Student: What is the target?

Tutor: A histidine kinase domain-containing protein from Anaerobacillus alkalilacustris, possibly just one domain of it. The site lies mainly across a face of beta strands.

Student: Here is the target sequence: MFNMRETCQELAPPLLSEMGLEQALQDLVEKFKLRSNSKLNIKIVESPNPLLNNDYKLVIYRIVQELLNNANKHAKATEVTILIQINDKNLKLSYQDNGVGTDLSLISTDRKKIGLVGMAGRVHSVGGHMKFNSEPNKGMIVQAEIPLK

And the starting binder, a 74-residue helical miniprotein: PDVEEMTIEELEAEIRRLEARLRAFEALMDIYVENYPKASDEVREIMHKIMKEAMADEERLQKLMRALEEKKKQ

Folding the sequences together gives this model.
């Protein structure tokens, strides 16, 4: 089956190419708020870094997009917090929600696991790594680190 | 405190203090993610608060670094 969502994710969104990562992420935040009653805390902390190219920006955009989509559709969270830190050496993303969580030891939760594995793959594709964990009724936590080269 | 009124020495000291706090945050997050299944509800709530504090610390650090750069140009 052809997956139109994955195909669209390979193309840069217009705001990212025209206005940069921060404005593109604000657009995601606004769309999330229209669909959700969750409180969203997001902070993007940037230092100028000439190594932060469009490939890195697209990966971060897609990860935030997927995390917010999961928070809206699956977590039933009342609060979501995202911190993005960009310095001269790396980019770090920290995510936490207080939603229903999931039992990562159960293979039967394939749809949520596929999304998490996909995000980890995107991070790996640019030389980074991603850790995540969750427990039923304890929400989810994600930490990604991408060295900027 | 208003960063425009701080001396270079005060800016440098506050920057070092915030950098130390952020390093501690990063170390705590590494441990927390690995041990999440064992975390109590109290630990989860504390870590969420610490994450919000790190957000504020990063914002203030940016302001301090900008102010320091401006003062050193004079």
């Amino acid at each position: 089956m052809f997956n139109m969502r994955e195909t669209c994710q390979e193309l840069a969104p217009p705001l990212l190419s025209e206005m940069g990562l921060e404005q593109a992420l604000q657009d995601l935040v606004e769309k999330f708020k229209l669909r959700s009653n969750s409180k969203l805390n997001i902070k993007i902390v940037e230092s100028p870094n000439p190594l932060l190219n469009n490939d890195y920006k697209l990966v971060i955009y897609r990860i935030v997009q997927e995390l917010l989509n999961n928070a809206n559709k699956h977590a039933k969270a009342t609060e979501v917090t995202i911190l993005i830190q960009i310095n001269d050496k790396n980019l770090k993303l920290s995510y936490q929600d207080n939603g229903v969580g999931t039992d990562l030891s159960l293979i039967s939760t394939d749809r949520k696991k596929i999304g998490l594995v996909g995000m980890a793959g995107r991070v790996h594709s640019v030389g980074g790594h991603m850790k995540f964990n969750s427990e039923p009724n304890k929400g989810m936590i994600v930490q990604a680190e991408i060295p900027l080269k | 405190p208003d960063v425009e009124e701080m001396t270079i020495e005060e800016l440098e000291a506050e920057i070092r203090r915030l950098e130390a706090r952020l390093r501690a945050f990063e170390a705590l997050m590494d441990i927390y993610v690995e041990n999440y299944p064992k975390a109590s509800d109290e630990v989860r709530e504390i870590m969420h608060k610490i994450m919000k504090e790190a957000m504020a610390d990063e914002e203030r650090l940016q302001k301090l670094m900008r102010a320091l750069e401006e003062k050193k140009k004079q």

Tutor: Every structure and binding effect we discuss is computed, not measured. Each round changes the binder and compares it with the incumbent, the best design so far.

Student: Round 1 is M29Q in the first helix and M55I in the second. The starting design has no reliable placement, so neither methionine has known contacts. What happens to binding?

Tutor: It likely goes up sharply, making this the incumbent. Q29 hydrogen-bonds to target Q143, and I55 rests against target N41, K43 and L83. A polar anchor and a branched hydrophobic side chain may settle the helices, though the credit cannot be divided.

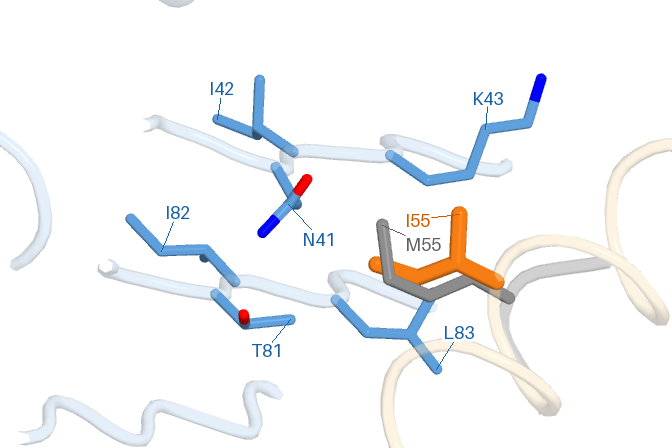
M55I near target N41, K43 and L83, with the old side chain gray, the new one orange and target residues blue. These views use one predicted model apiece and draw its polar contacts as dashes; a bond that most other predictions lack is treated as absent in the text.

Student: Round 2 is Y32F and H48F. Y32 leans on target I141; H48, in the second helix, meets target E79, T81 and Q96, hydrogen-bonding to T81. Would the binder hold on more firmly?

Tutor: No, less firmly, the prediction says. F32 only grazes I141, and F48 shifts toward target D97 and N98, losing the T81 bond. Both changes remove polar groups, which may matter on this polar surface.

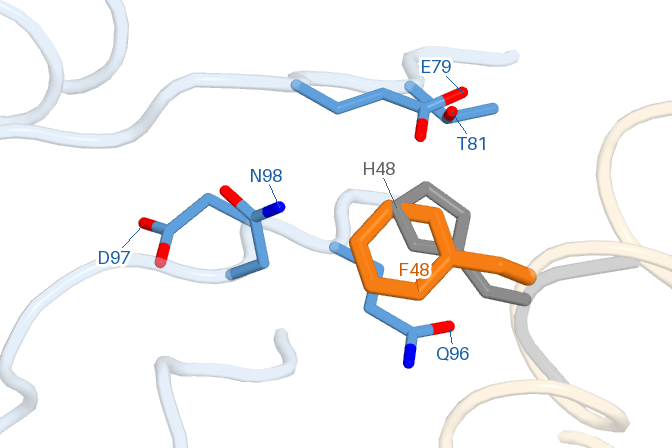
H48F beside target E79, T81 and Q96.

Student: Round 3 is Y36W and M51R. Y36 nestles among target N133, S134, K138, G139 and I141, hydrogen-bonding to the backbone there. M51 lies on target T81, I82 and S94 through Q96. Would skipping this variant mean missing a better binder?

Tutor: No, predicted binding declines steeply, and no dependable pose remains. Tryptophan lacks tyrosine's hydroxyl and arginine brings charge into a close-fitting spot; either could be responsible.

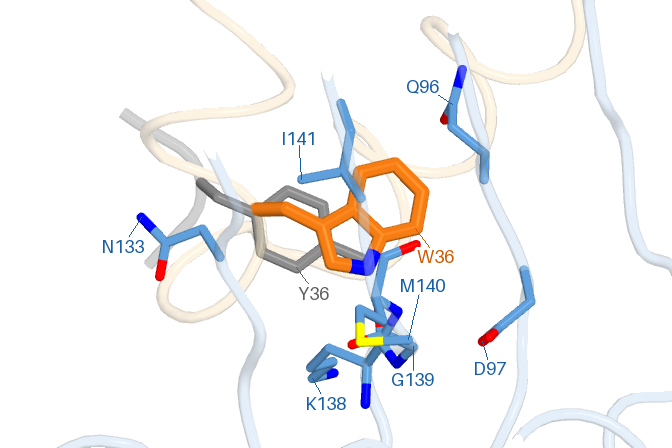
Y36W laid onto the earlier design's pose, near target N133, K138 and I141.

Student: Round 4 is E26D and D30H, both in the first helix. E26 forms a salt bridge with target K92; D30 brushes target K131 and Q143. Favourable or unfavourable?

Tutor: Neither; it looks neutral in the model, and the incumbent stays. D26 keeps the salt bridge and H30 hardly reaches K131, so little seems to change.

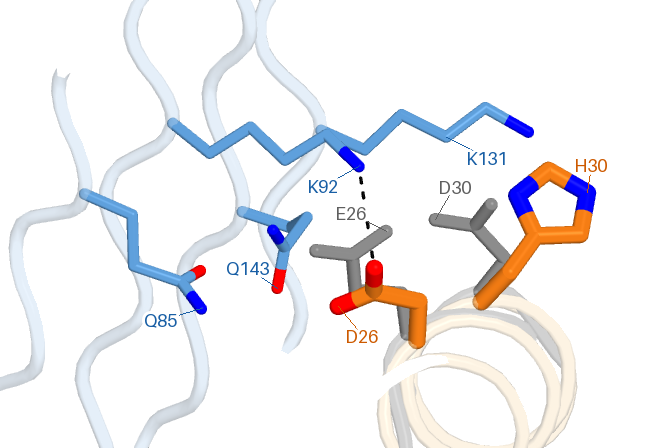
E26D and D30H with target K92, K131 and Q143.

Student: Round 5 is K52L. K52 touches target N41 and forms a salt bridge with target E79. Keep or toss?

Tutor: Keep; predicted binding improves, giving a new incumbent. L52 retains only the N41 contact, so the contacts don't explain the gain. Exposed salt bridges can be worth little, and leucine may steady the helix.

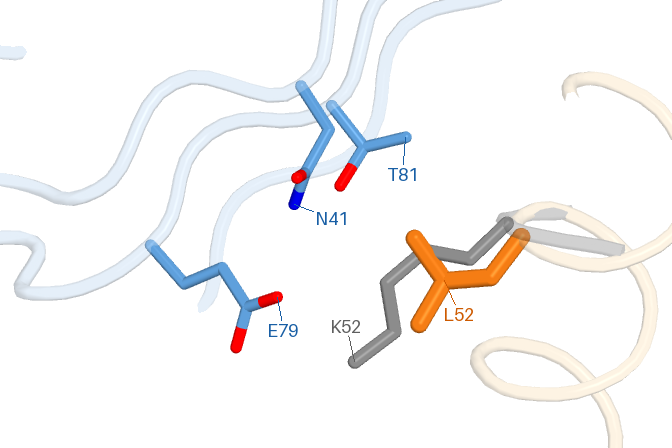
K52L near target N41 and E79.

Student: Round 6 is Y36R and M51N. Y36 sits between target N133 and I141, bonded to the K138 backbone, and M51 still covers the strands around target T81 and S94. What happens to binding?

Tutor: It likely falls a long way, with no trustworthy placement. Trading a ring and a flexible hydrophobic chain for strongly polar groups probably undoes the close fit.

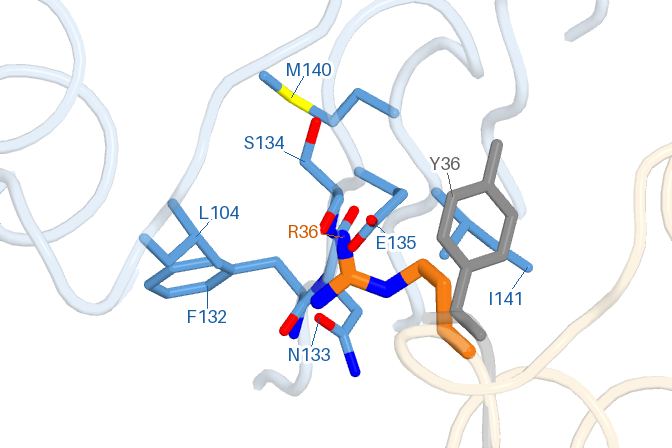
Y36R laid onto the earlier design's pose, near target N133, E135 and I141.

Student: Round 7 is R44N and A54W, in the second helix. R44 lies against target K138, while A54 scarcely reaches target L83. Would the grip be firmer?

Tutor: No, the expected grip is far weaker, and the pose becomes uncertain. Asparagine may be too short to replace arginine, or tryptophan too large for alanine's space.

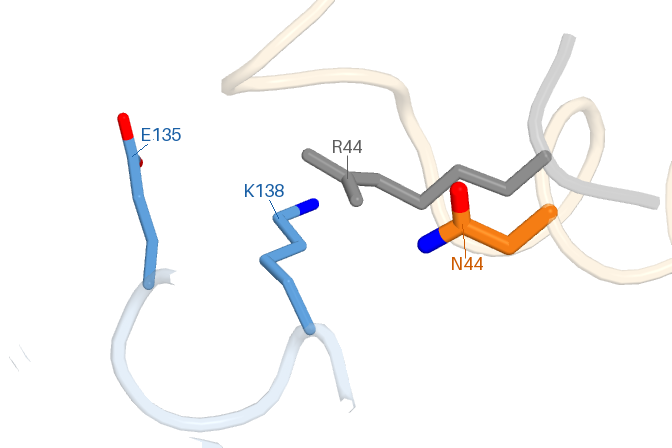
R44N near target E135 and K138.

Student: Round 8 is Q29E and Y36S. Q29 hydrogen-bonds to target Q96 and Q143, and Y36 holds its place by target K138 and I141. Would dropping this variant cost us a better binder?

Tutor: No, drop it; computed binding is much worse, with no settled pose. Glutamate cannot donate hydrogen bonds as glutamine does, and serine would leave the ring's space empty. Both are plausible causes.

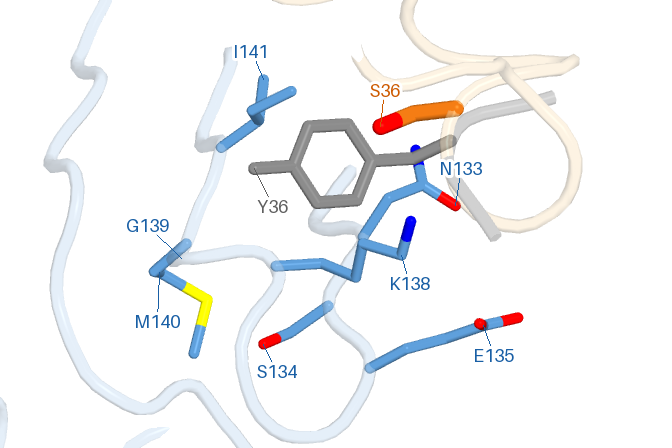
Y36S with target N133, K138 and I141.

Student: Round 9 is R44Y alone, replacing the arginine against target K138. Is that favourable?

Tutor: Strongly unfavourable in the prediction; the binder has no convincing placement. This isolates position 44, whose modest contact doesn't explain such a loss. Arginine's reach or charge may matter, with target D97 and E135 nearby.

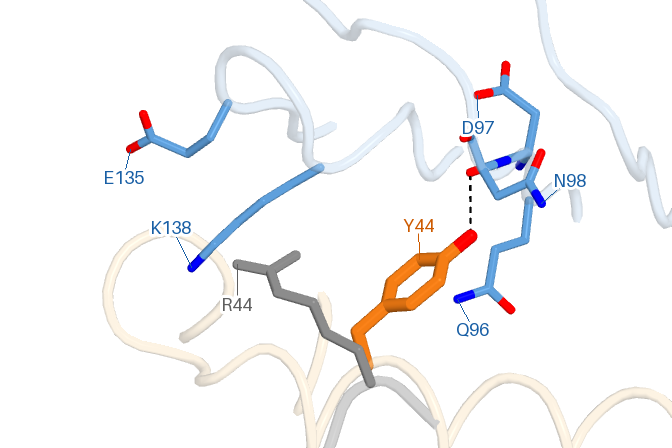
R44Y near target D97, E135 and K138.

Student: Round 10 is E59V and Q62N, further along the second helix. E59 touches target K43; Q62 hydrogen-bonds to it and touches target V45. Keep or toss?

Tutor: Toss; modelled binding worsens. V59 still meets K43, but N62 loses the hydrogen bond and V45. Shorter side chains, and the missing negative charge beside a lysine, probably suit this strand less.

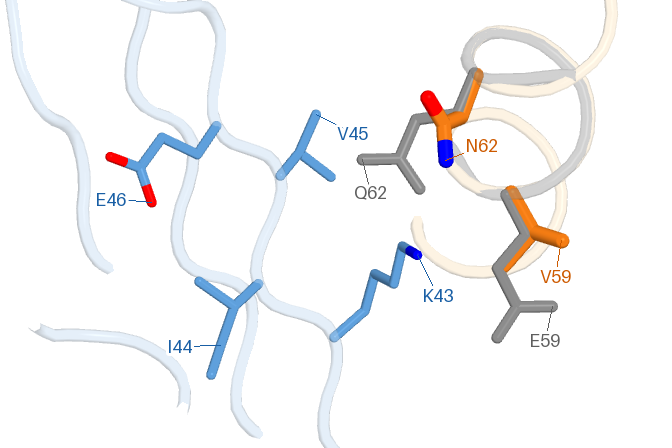
E59V and Q62N beside target K43 and V45.

Student: Round 11 is E26F and M65Y. E26 has its salt bridge to target K92 and a hydrogen bond to target Q85; M65 has no lasting target contact. Which way does binding go?

Tutor: It likely goes up, and this becomes the incumbent. F26 spreads over target L83, Q85 and K92, while Y65 makes no steady contact. Covering leucine and lysine's hydrocarbon stem with a ring is the likelier cause, though it isn't isolated.

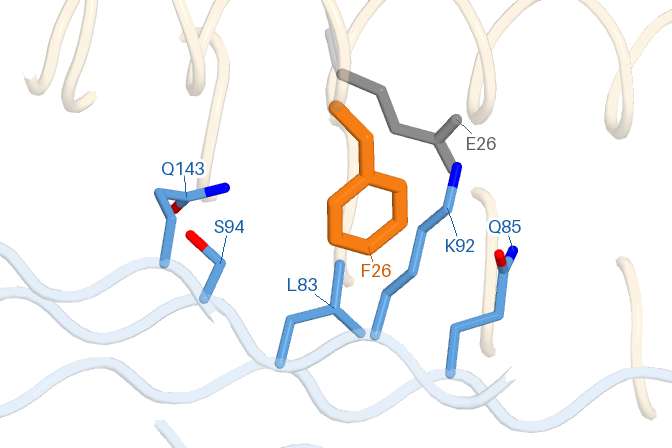
E26F with target L83, Q85 and K92.

Student: Round 12 is V33L. V33, in the first helix, contacts target K131, F132, I141 and Q143, and its backbone hydrogen-bonds to target N133. Would leucine hold more firmly?

Tutor: No, about as firmly, by prediction, so V33 stays. Leucine keeps those contacts and lies against N133 too. The spot apparently accepts either hydrophobic side chain.

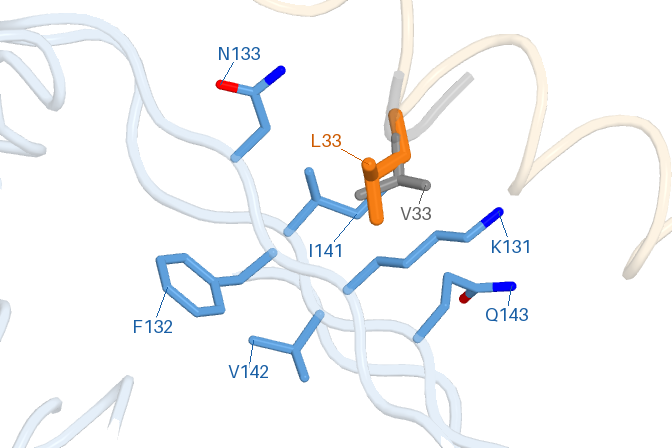
V33L among target K131, F132, N133 and I141.

Student: Round 13 is Y36H and R44M. Both original residues touch target K138, and Y36 also bonds to its backbone. Would leaving this out mean missing a better binder?

Tutor: No, predicted binding drops heavily and the placement is unresolved. Histidine lacks tyrosine's reach and methionine lacks arginine's charge. Since replacing R44 alone can do this, we cannot single out Y36H.

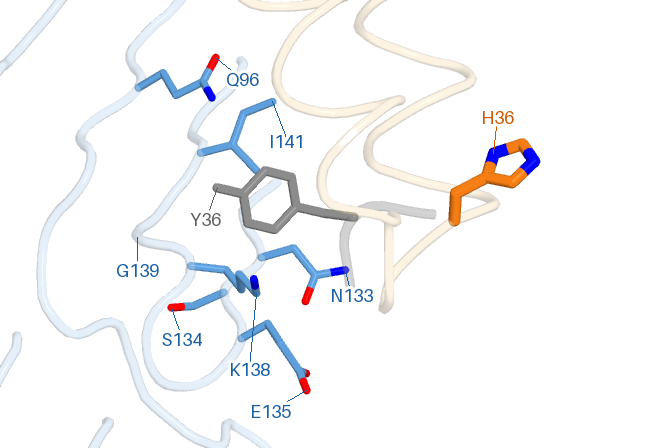
Y36H laid onto the earlier design's pose, near target N133, K138 and I141.

Student: Round 14 is F26D and E58L. F26 covers target L83, Q85 and K92. E58, in the second helix, meets target V45 and L83 and hydrogen-bonds to Q85. Favourable or unfavourable?

Tutor: Unfavourable, as computed. D26 restores the K92 salt bridge and bonds to Q85 but leaves L83; L58 keeps its neighbours without the hydrogen bond. Losing the ring plausibly hurts, although leucine may contribute.

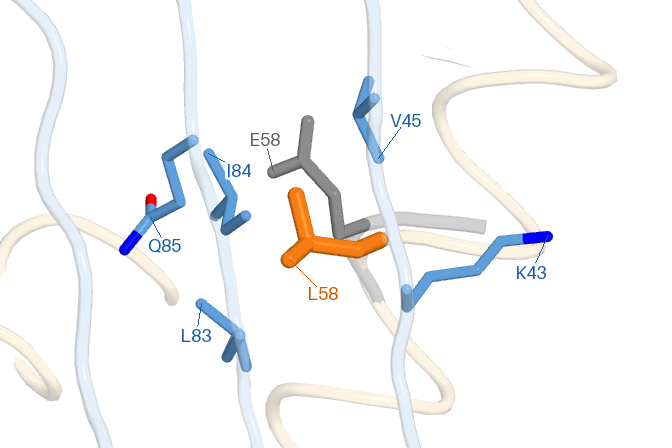
E58L near target V45, L83 and Q85.

Student: Round 15 is Q29N and E58R. Q29 now hydrogen-bonds to target S94 and Q143, and E58 to target Q85. Keep or toss?

Tutor: Toss; expected binding is far worse, with no clear pose. Asparagine may be too short to bridge both partners, and arginine may crowd the strands or repel target K43.

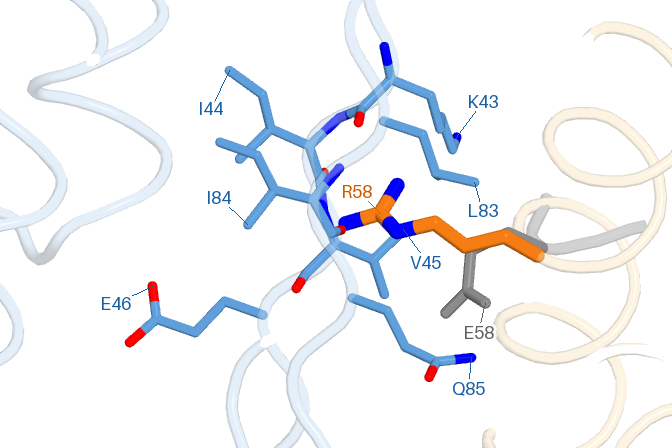
E58R laid onto the earlier design's pose, near target K43, V45 and Q85.

Student: Round 16 is Q29F and Q62H. Q29 links target S94 and Q143, while Q62 rests on target V45. What becomes of binding?

Tutor: It likely goes down a lot. F29 contacts target S94, I141 and Q143 but cannot make glutamine's side-chain hydrogen bonds, and H62 only skims V45. Added hydrophobic contact seems not to compensate.

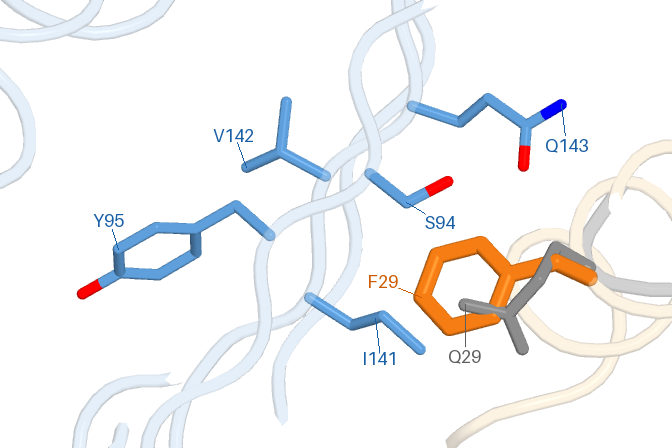
Q29F with target S94, I141 and Q143.

Student: Round 17 is E10Q and E58A. E10 has no steady target contact; E58 lies against target V45, L83 and Q85, bonding to the last. Would the binder hold more firmly?

Tutor: Yes, more firmly in the prediction, so both are kept. Q10 stays off the interface and A58 touches only V45, but binder L22 now reaches Q85 and F26 extends to target L93 and S94. A small residue at 58 may let the first helix settle closer, though E10Q could contribute.

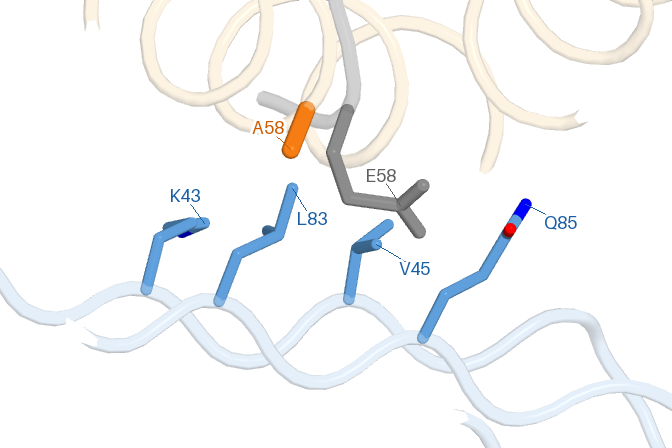
E58A near target V45, L83 and Q85.

Student: Which design is best overall?

Tutor: That one, predicted to bind far better than the start, with a confidently placed interface. It carries E10Q, E26F, M29Q, K52L, M55I, E58A and M65Y, and Y65 now lies along target V45 through P48.

Its sequence is: PDVEEMTIEQLEAEIRRLEARLRAFFALQDIYVENYPKASDEVREIMHKIMLEAIADAERLQKLYRALEEKKKQ

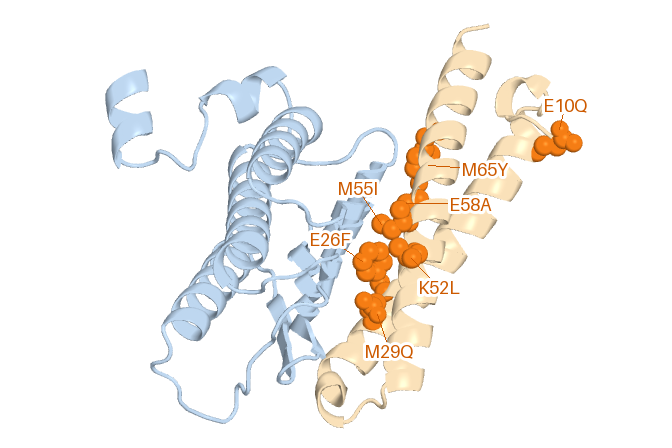
The final complex, target pale blue and binder pale orange, with side chains that differ from the start as orange spheres.

Student: So what does this target want from a binder?

Tutor: The predictions favor two helices across the strands, with hydrophobic contacts beside well-placed hydrogen bonds. On the first helix, that means an aromatic ring at 26 over target L83 and K92, glutamine at 29 for target S94 and Q143, valine or leucine at 33, and tyrosines at 32 and 36 by target I141.

On the second, they favor arginine at 44 by target K138, histidine at 48 by target E79, hydrophobic residues at 51, 52 and 55, alanine at 58, and long polar side chains at 59 and 62 for target K43.

They argue against replacing Q29, Y36 or R44, making 51 polar, adding bulk at 54 or 58, and preserving salt bridges for their own sake. Of the replacements to avoid, only R44Y appears alone, so the others are less certain.